Researcher: The target is a SAM-dependent methyltransferase from Vulcanisaeta, possibly just one domain of it.

Target sequence: MIRVGKELSNEVPKLYVIGLGPGDPGLITVMGAEVLRKVKLVFIPYSTSSNRSLAYTIVSKYIGPDTQVVFLGFPMVKEPSKEVLMGGNARAICDGLRRYGSAAFVVLGDSSLYSTFYRIKPFIDCDYEP

Starting nanobody, numbered sequentially along the chain: QVQLVESGGGSVQAGGSLRLSCAASGSSISRYGMGWYRQAPGKQRELVAAITSGGRTHYADFVKGRFTISRDNAKNTVYLQMNSLKPEDTAVYYCKAFDETGRGGEIVQQYWGQGTQVTVSS

This is the structural model for those sequences.
């Protein structure tokens, strides 16, 4: 627990894993849309830089005006430092959860929600509620 | 860093048109995604239209083809052409920029203008 001035919350941070269907913003669930409106931080995995602009644009329809966004690199190609990249992504998730209390991890496009999150889940070593 | 100033707001009768401008300074908008948002009294600020640095556009459902977002990178300006205006379009309209080129793992830099009032009378 990190103290800044007055008393801090003891609540375990909550990480919401939300799917936005394949390219169509109208396929989000009512619950997913409500979560996105209330969280103060959103993580968006991406594989190419062109996908992040589109992803941001789609997500911006649902998030509040003050919500912060962090892109997380999820390259599709084989690489010798994949574990280092996922470690850095997991650290960003943990830092964000510590700073904002809750956040959403948003999966876009045709990717399976569970397979994308499962790639990073083993590297997340901070406490959180899924 | 980029600073955004909106203009072109005002009062218009229903069915009329307005063109909003968002002039940017401090940096070229060529690297930024841009958007227009609006906030009516007592309501949350909501997306109206967005345009990527590459020119792809996205519109809120309530726009229904009435508004067009465009960008002129040479003039460092983004526009919102608003046609067939309705009283429910009455709001403060804000311009937003987000940095499309930031590193992964870092918070995306986002910048807001101060807003311009649009009033549509019946």
């Amino acid at each position: 627990m990190i103290r800044v001035g007055k008393e801090l919350s003891n609540e375990v941070p909550k990480l919401y894993v939300i799917g936005l269907g394949p390219g169509d913003p109208g396929l989000i669930t009512v619950m997913g849309a409500e979560v996105l409106r209330k969280v103060k931080l959103v993580f968006i995995p991406y594989s190419t830089s062109s996908n992040r602009s589109l992803a941001y644009t789609i997500v911006s329809k649902y998030i509040g005006p003050d919500t912060q966004v962090v892109f997380l690199g999820f390259p599709m190609v084989k690489e010798p430092s994949k574990e280092v990249l996922m470690g850095g992504n997991a650290r960003a998730i943990c830092d964000g959860l510590r700073r904002y209390g809750s956040a959403a991890f948003v999966v876009l496009g045709d990717s399976s929600l569970y397979s994308t999150f499962y790639r990073i889940k083993p590297f997340i070593d901070c406490d959180y509620e899924p | 860093q980029v600073q955004l100033v909106e203009s072109g707001g005002g009062s218009v009768q229903a069915g009329g048109s307005l063109r909003l401008s968002c002039a940017a300074s401090g940096s070229s908008i060529s690297r930024y995604g841009m958007g227009w948002y609006r906030q009516a009294p007592g309501k949350q600020r909501e997306l109206v239209a967005a345009i990527t640095s590459g020119g792809r556009t996205h519109y809120a459902d309530f726009v229904k083809g009435r508004f067009t977002i465009s960008r002129d990178n040479a003039k460092n300006t983004v526009y919102l052409q608003m046609n067939s205006l309705k009283p429910e379009d009455t709001a403060v309209y804000y311009c937003k920029a987000f940095d499309e080129t930031g590193r992964g793992g870092e918070i995306v830099q986002q910048y807001w203008g101060q807003g311009t009032q649009v009033t549509v009378s019946s």

Every structure and every effect on binding here is a computational prediction, not a measurement.

The first mutant is F98L/G102V, in the binder's CDR3. Phe98 rests on target Tyr56, and Gly102's backbone hydrogen-bonds to target Arg52. How does its predicted binding compare with the starting design's?

Modeller: It is predicted to bind far more weakly, with no reliable docking position. Either change could be responsible, so the start remains the running best.

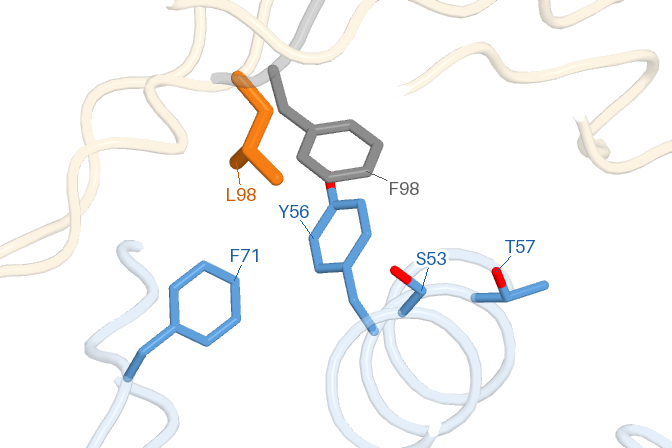
F98L near target Ser53, Tyr56, Thr57 and Phe71, with the old side chain gray, the new one orange and target residues blue. Only one of the repeated predictions is pictured each time, with dashes for its possible hydrogen bonds; only those that persist from model to model count as bonds in the text.

Researcher: If we swap in F98W/G102E at those same positions, does the binder hold on any differently?

Modeller: Not really; the prediction is about the same, and neither change is kept. Trp98 still lies against target Tyr56, while Glu102 only grazes target Arg52 and Phe71, forming no salt bridge.

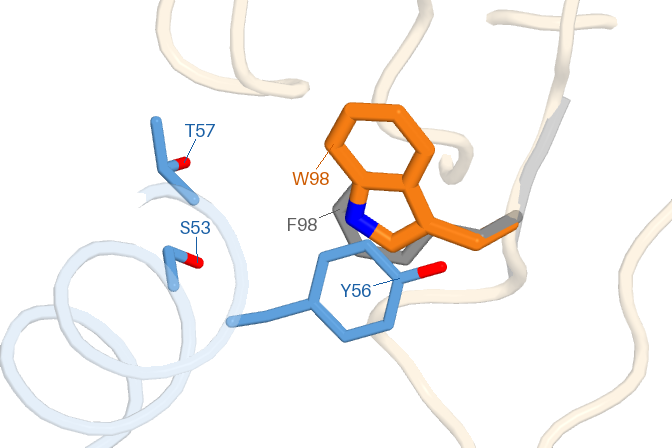
F98W beside target Ser53, Tyr56 and Thr57.

Researcher: R56F/F98L/V108A includes CDR2's Arg56, which touches target Leu54. In CDR3, Phe98 meets target Tyr56, and Val108 contacts target Val69 and Phe71. Is it going to bind worse?

Modeller: No, it is predicted to bind better and becomes the running best. Phe56 covers target Ser53, Leu54 and Thr57, and Leu98 reaches target Tyr56, Val69 and Phe71. Ala108 keeps a backbone bond to target Val69, though the binder's hydrogen bonds to target Tyr56 disappear. Better nonpolar packing may explain the gain, but no single change can take the credit.

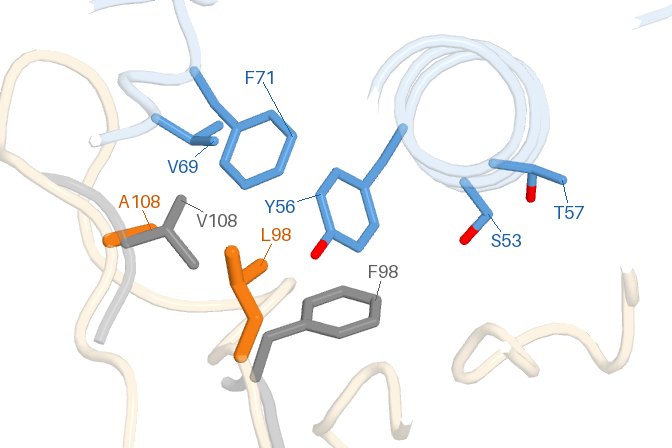
V108A and F98L near target Tyr56, Val69 and Phe71.

Researcher: The binder's Thr57, in CDR2, only brushes the target's Thr57. Does T57V raise, lower or preserve binding?

Modeller: It preserves predicted binding and is not kept. Valine is just as peripheral, so the lost hydroxyl probably matters little.

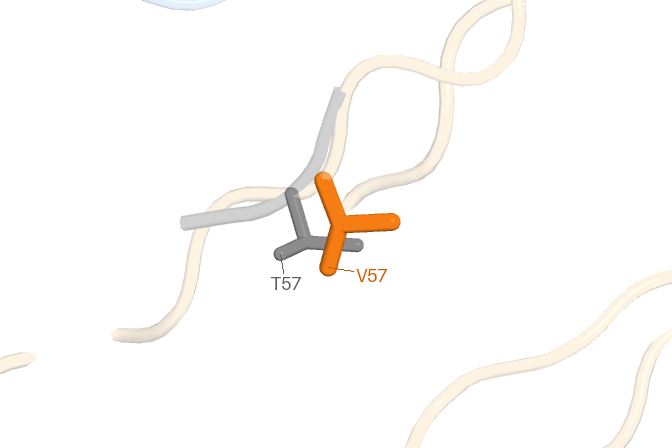
T57V, with no target residue close enough to draw.

Researcher: In F56L/G102D/E106W, Phe56 starts against target Ser53, Leu54 and Thr57. Gly102 currently has no steady partner, and CDR3's Glu106 skims target Val69, Val70 and Phe71. How does it compare with the running best?

Modeller: Predicted binding is far weaker, and the mutant is dropped. No dependable complex emerges, so contacts cannot tell us which change hurts.

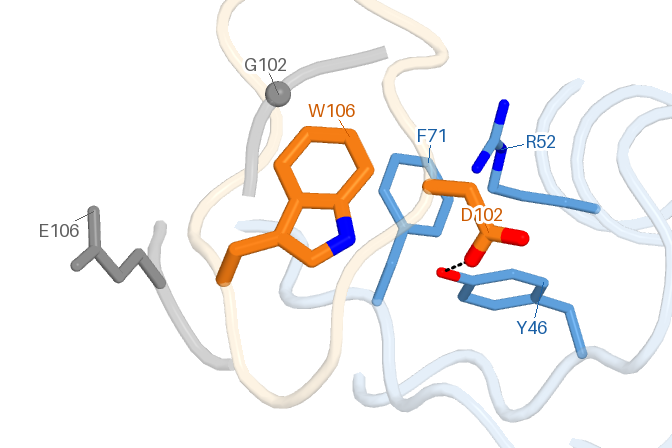
E106W and G102D near target Tyr46, Arg52 and Phe71.

Researcher: Take G54N/E100H/G102E. CDR2's Gly54 hardly meets target Ser53, CDR3's Glu100 hydrogen-bonds to target Arg52 and Ser53, and Gly102 has no steady contact. Does the hold change?

Modeller: Yes, it is predicted to lose hold badly, with no convincing placement, and we discard it. Losing Glu100's polar anchoring is a plausible cause, but the other changes could contribute.

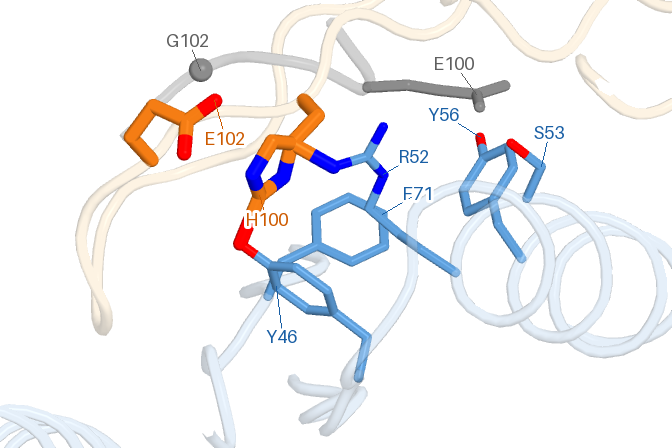
E100H and G102E near target Arg52, Ser53 and Tyr56.

Researcher: CDR3's Ile107 sits against target Gln68, Val70 and Tyr100. Will I107F bind worse?

Modeller: Yes, it is predicted to be worse, so isoleucine stays. The ring keeps those partners and adds target Leu41, but the salt bridge from framework Asp61 to target Lys61 is lost. The extra bulk may shift the whole binder, so more local contact need not help.

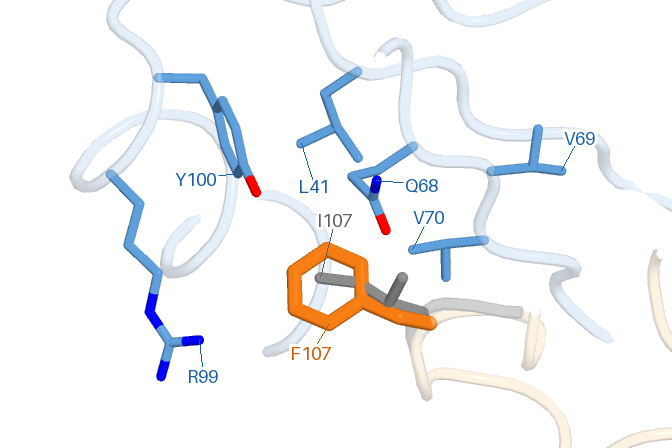
I107F among target Leu41, Gln68, Val70 and Tyr100.

Researcher: Gly104, in CDR3, makes only glancing contact with target Phe71. Does G104S raise, lower or preserve binding?

Modeller: It raises predicted binding and joins the running best. Ser104 nestles against target Leu72 and hydrogen-bonds to target Asn89 and the backbone of target Gly73. Its small hydroxyl side chain appears to reach polar partners that glycine leaves unused.

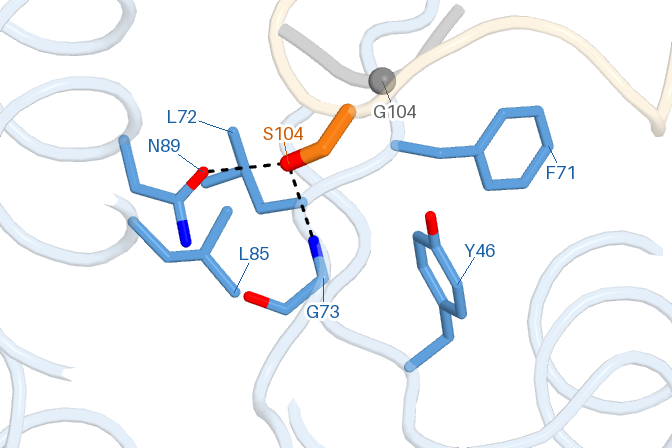
G104S near target Leu72, Gly73 and Asn89.

Researcher: S104L replaces that serine, with its contacts to target Leu72, Gly73 and Asn89. How does it bind compared with the running best?

Modeller: Far more weakly in the prediction, which finds no trustworthy pose, so serine stays. Leucine's side chain cannot hydrogen-bond. Since glycine is tolerated here, crowding probably matters too.

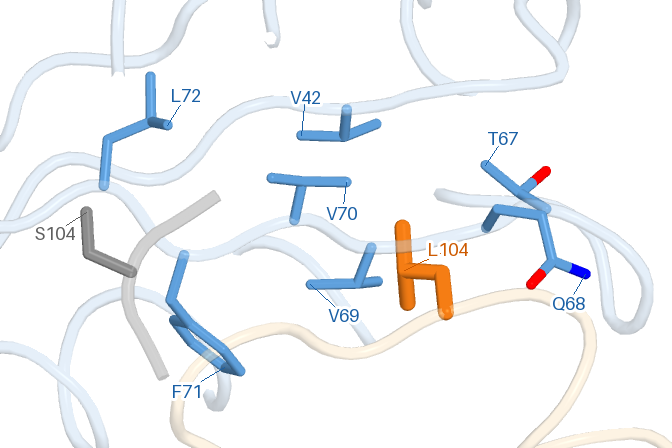
S104L laid onto the earlier design's pose, with target Val69, Val70, Phe71 and Leu72.

Researcher: Y59H/S104K/I107V changes the same serine, along with CDR2's Tyr59, which has no steady partner, and Ile107, now touching target Gln68 and Val70. Does it hold on any differently?

Modeller: Yes, its predicted hold is much poorer, and it is set aside. Lys104 leans on target Tyr46 and Gly73 without serine's hydrogen bonds, while His59 stays unengaged and Val107 keeps both partners. That points toward position 104 without proving it.

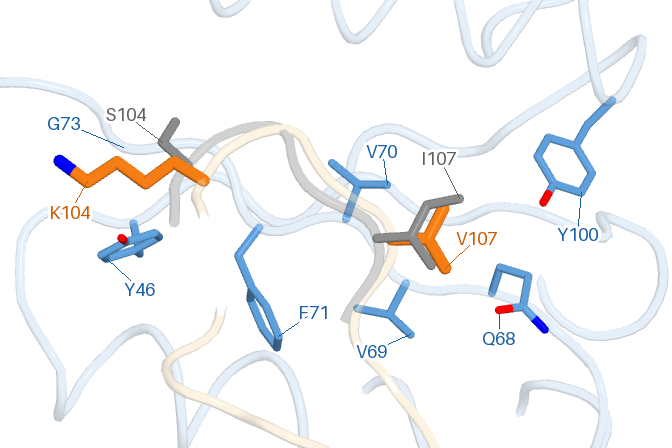
S104K and I107V near target Tyr46, Gln68, Val70 and Gly73.

Researcher: Is I107V alone, shortening the side chain against target Gln68 and Val70, going to bind worse?

Modeller: No, it is predicted to bind about equally, and Ile107 stays. Valine makes the same contacts, so the previous loss more likely comes from S104K or Y59H.

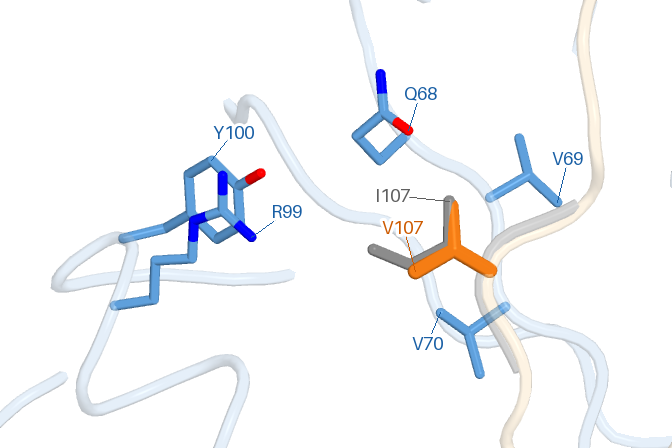
I107V beside target Gln68, Val69 and Val70.

Researcher: In the running best, Gly102's backbone bonds to target Arg52, and its CDR3 neighbour Arg103 grazes target Phe71. Does G102W/R103K raise, lower or preserve binding?

Modeller: It lowers predicted binding and is not kept. Trp102 retains the backbone bond and Lys103 remains marginal, but Ser104 loses its packing against target Leu72. One or both changes may reshape the loop.

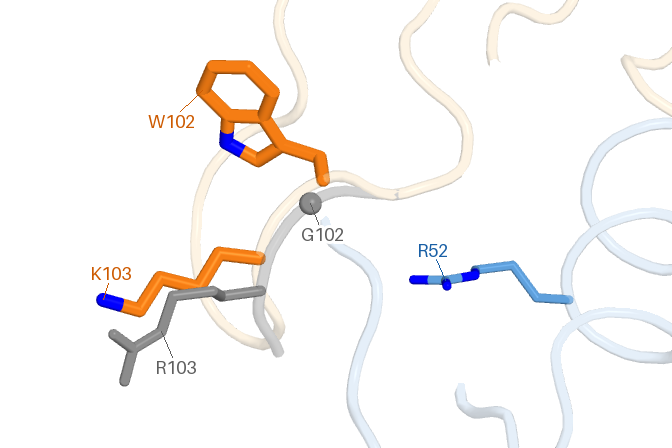
G102W and R103K beside target Arg52.

Researcher: E100W/S104Q/A108L is all in CDR3. Glu100 bonds to target Arg52 and Ser53, Ser104 to target Gly73 and Asn89, and Ala108 lies on target Val69 and Phe71. How does it compare?

Modeller: It is predicted to bind far more weakly, without a credible docking position, and is dropped. Enlarging three interface residues may crowd the loop, though their effects cannot be separated.

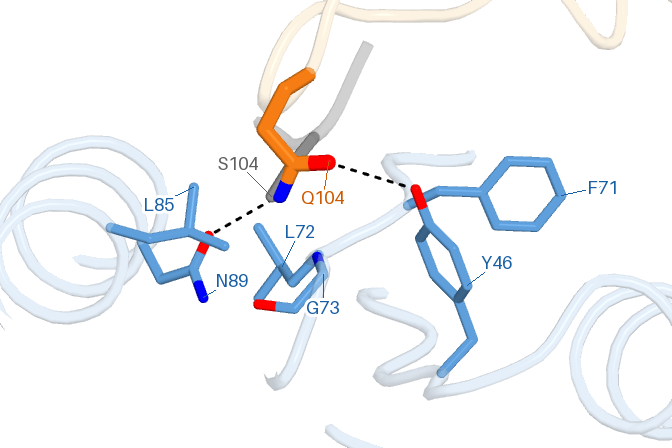
S104Q near target Leu72, Gly73 and Asn89.

Researcher: CDR2's Thr52 touches target Ser53 and Thr57, while Arg103 only skims target Phe71. If we swap in T52S/R103P, does the hold change?

Modeller: Yes, it is predicted to hold on better and becomes the running best. Ser52 keeps both contacts and adds a backbone hydrogen bond to target Thr57. The binder's Ser53 gains one to the target's Ser53, and binder Lys96 bonds to target Pro65's backbone. Pro103 hardly touches the target. Serine may let CDR2 settle closer and proline may stiffen CDR3, but neither is isolated.

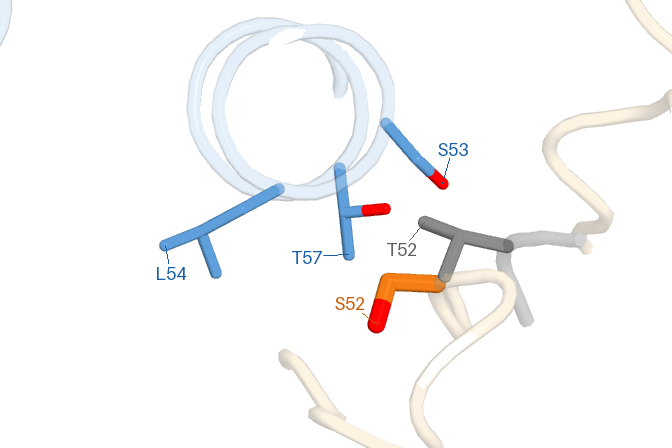
T52S beside target Ser53, Leu54 and Thr57.

Researcher: Binder Phe56 now covers target Leu54, Thr57 and Ile58, and Glu106 brushes target Val69, Val70 and Phe71. Will F56Y/E106Q bind worse?

Modeller: No, about equally in the prediction, so neither change is kept. Tyr56 packs only against target Leu54, and Gln106 stays peripheral. The contacts do not explain why the reduced packing costs nothing evident.

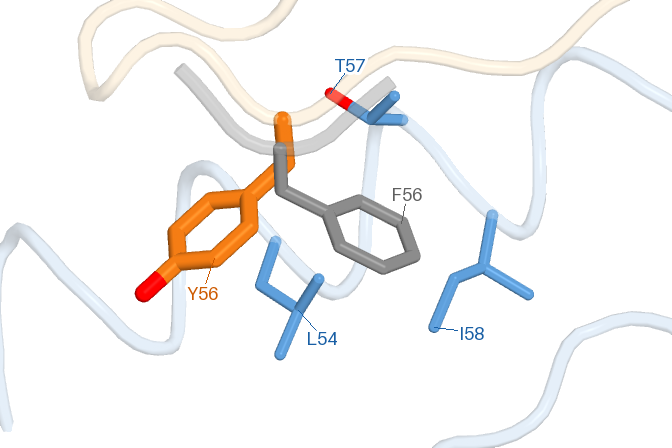
F56Y beside target Leu54, Thr57 and Ile58.

Researcher: Gly102 has its backbone bond to target Arg52, and Ile107 rests on target Gln68 and Val70. Does G102I/I107K raise, lower or preserve binding?

Modeller: It lowers predicted binding sharply and is discarded. Ile102 loses the bond, while Lys107 gives up target Val70 and brings a positive charge close to target Arg99. Repulsion and a distorted loop could both contribute.

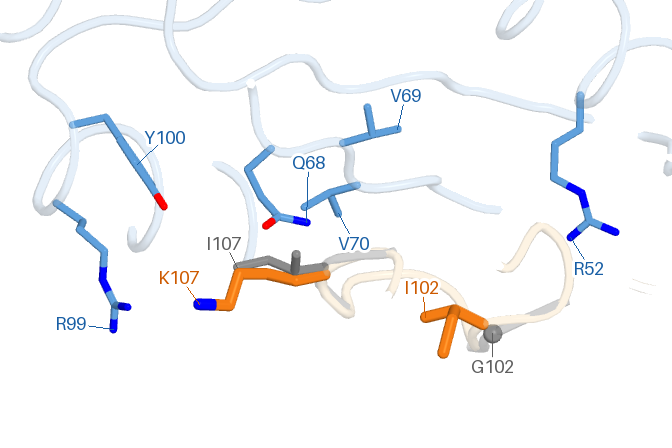
I107K and G102I near target Arg52, Gln68, Val70 and Arg99.

Researcher: In CDR2, Ser52 packs against and bonds to target Thr57, and the binder's Ser53 hydrogen-bonds to the target's Ser53. How does S52F/S53G compare with the running best?

Modeller: It is predicted to bind more weakly and is not kept. Phe52 lies on target Tyr56 and Thr57, but both serines' hydrogen bonds vanish, as do framework contacts from Tyr37 to target Pro65 and Leu47 to target Lys61. The ring may prop the binder away, or the missing bonds may loosen it.

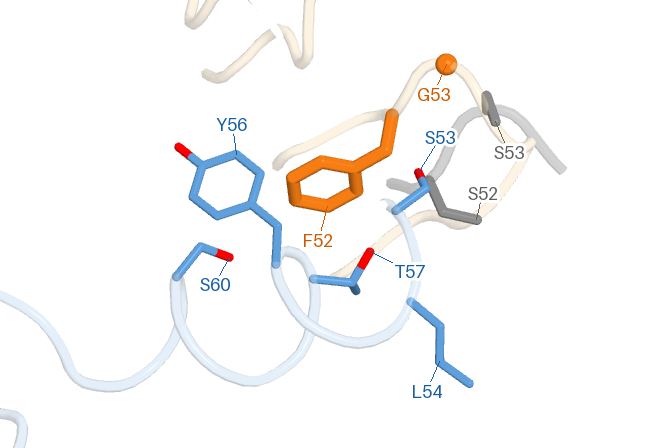
S52F and S53G near target Ser53, Tyr56 and Thr57.

Researcher: Which design is best overall?

Modeller: The one carrying T52S/R56F/F98L/R103P/G104S/V108A. It has a confidently modelled interface and is predicted to bind far better than the start.

Final sequence: QVQLVESGGGSVQAGGSLRLSCAASGSSISRYGMGWYRQAPGKQRELVAAISSGGFTHYADFVKGRFTISRDNAKNTVYLQMNSLKPEDTAVYYCKALDETGPSGEIAQQYWGQGTQVTVSS

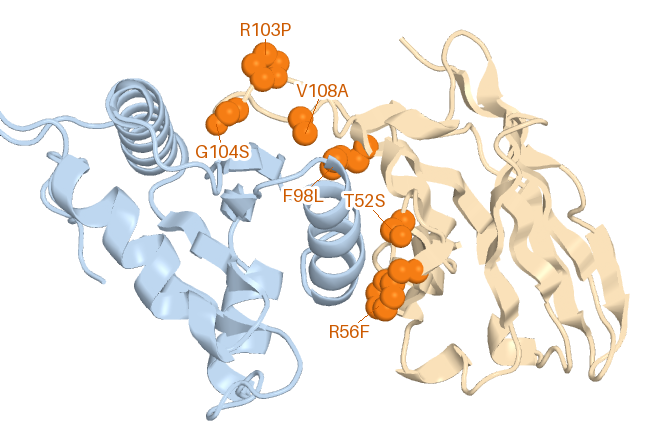
The final complex, with the target pale blue, the binder pale orange and side chains that differ from the start as orange spheres.

Researcher: What does this target want from a binder?

Modeller: The predictions favor a CDR3 that pairs with the target's strand, through backbone bonds from Gly105 to target Phe71 and Ala108 to target Val69. They favor modest aliphatic side chains nearby: Leu98 and Ala108 against target Val69 and Phe71, and isoleucine or valine at 107 against target Val70. The clearest single gain is the small, polar Ser104, bonding to target Gly73 and Asn89.

Along the target's helix, the favored design has Glu100 and Gly102 at target Arg52 and Ser53, hydrogen-bonding serines at binder positions 52 and 53, and an aromatic ring at 56 over target Leu54. Framework residues pack around target Pro65, and Asp61 pairs with target Lys61.

The predictions argue against leucine at binder position 104 and phenylalanine at 107. Less certainly, because these changes come in combinations, they discourage other large residues at 104, positive charge near target Arg99, bulk at binder position 52, and replacing Glu100 or Gly102.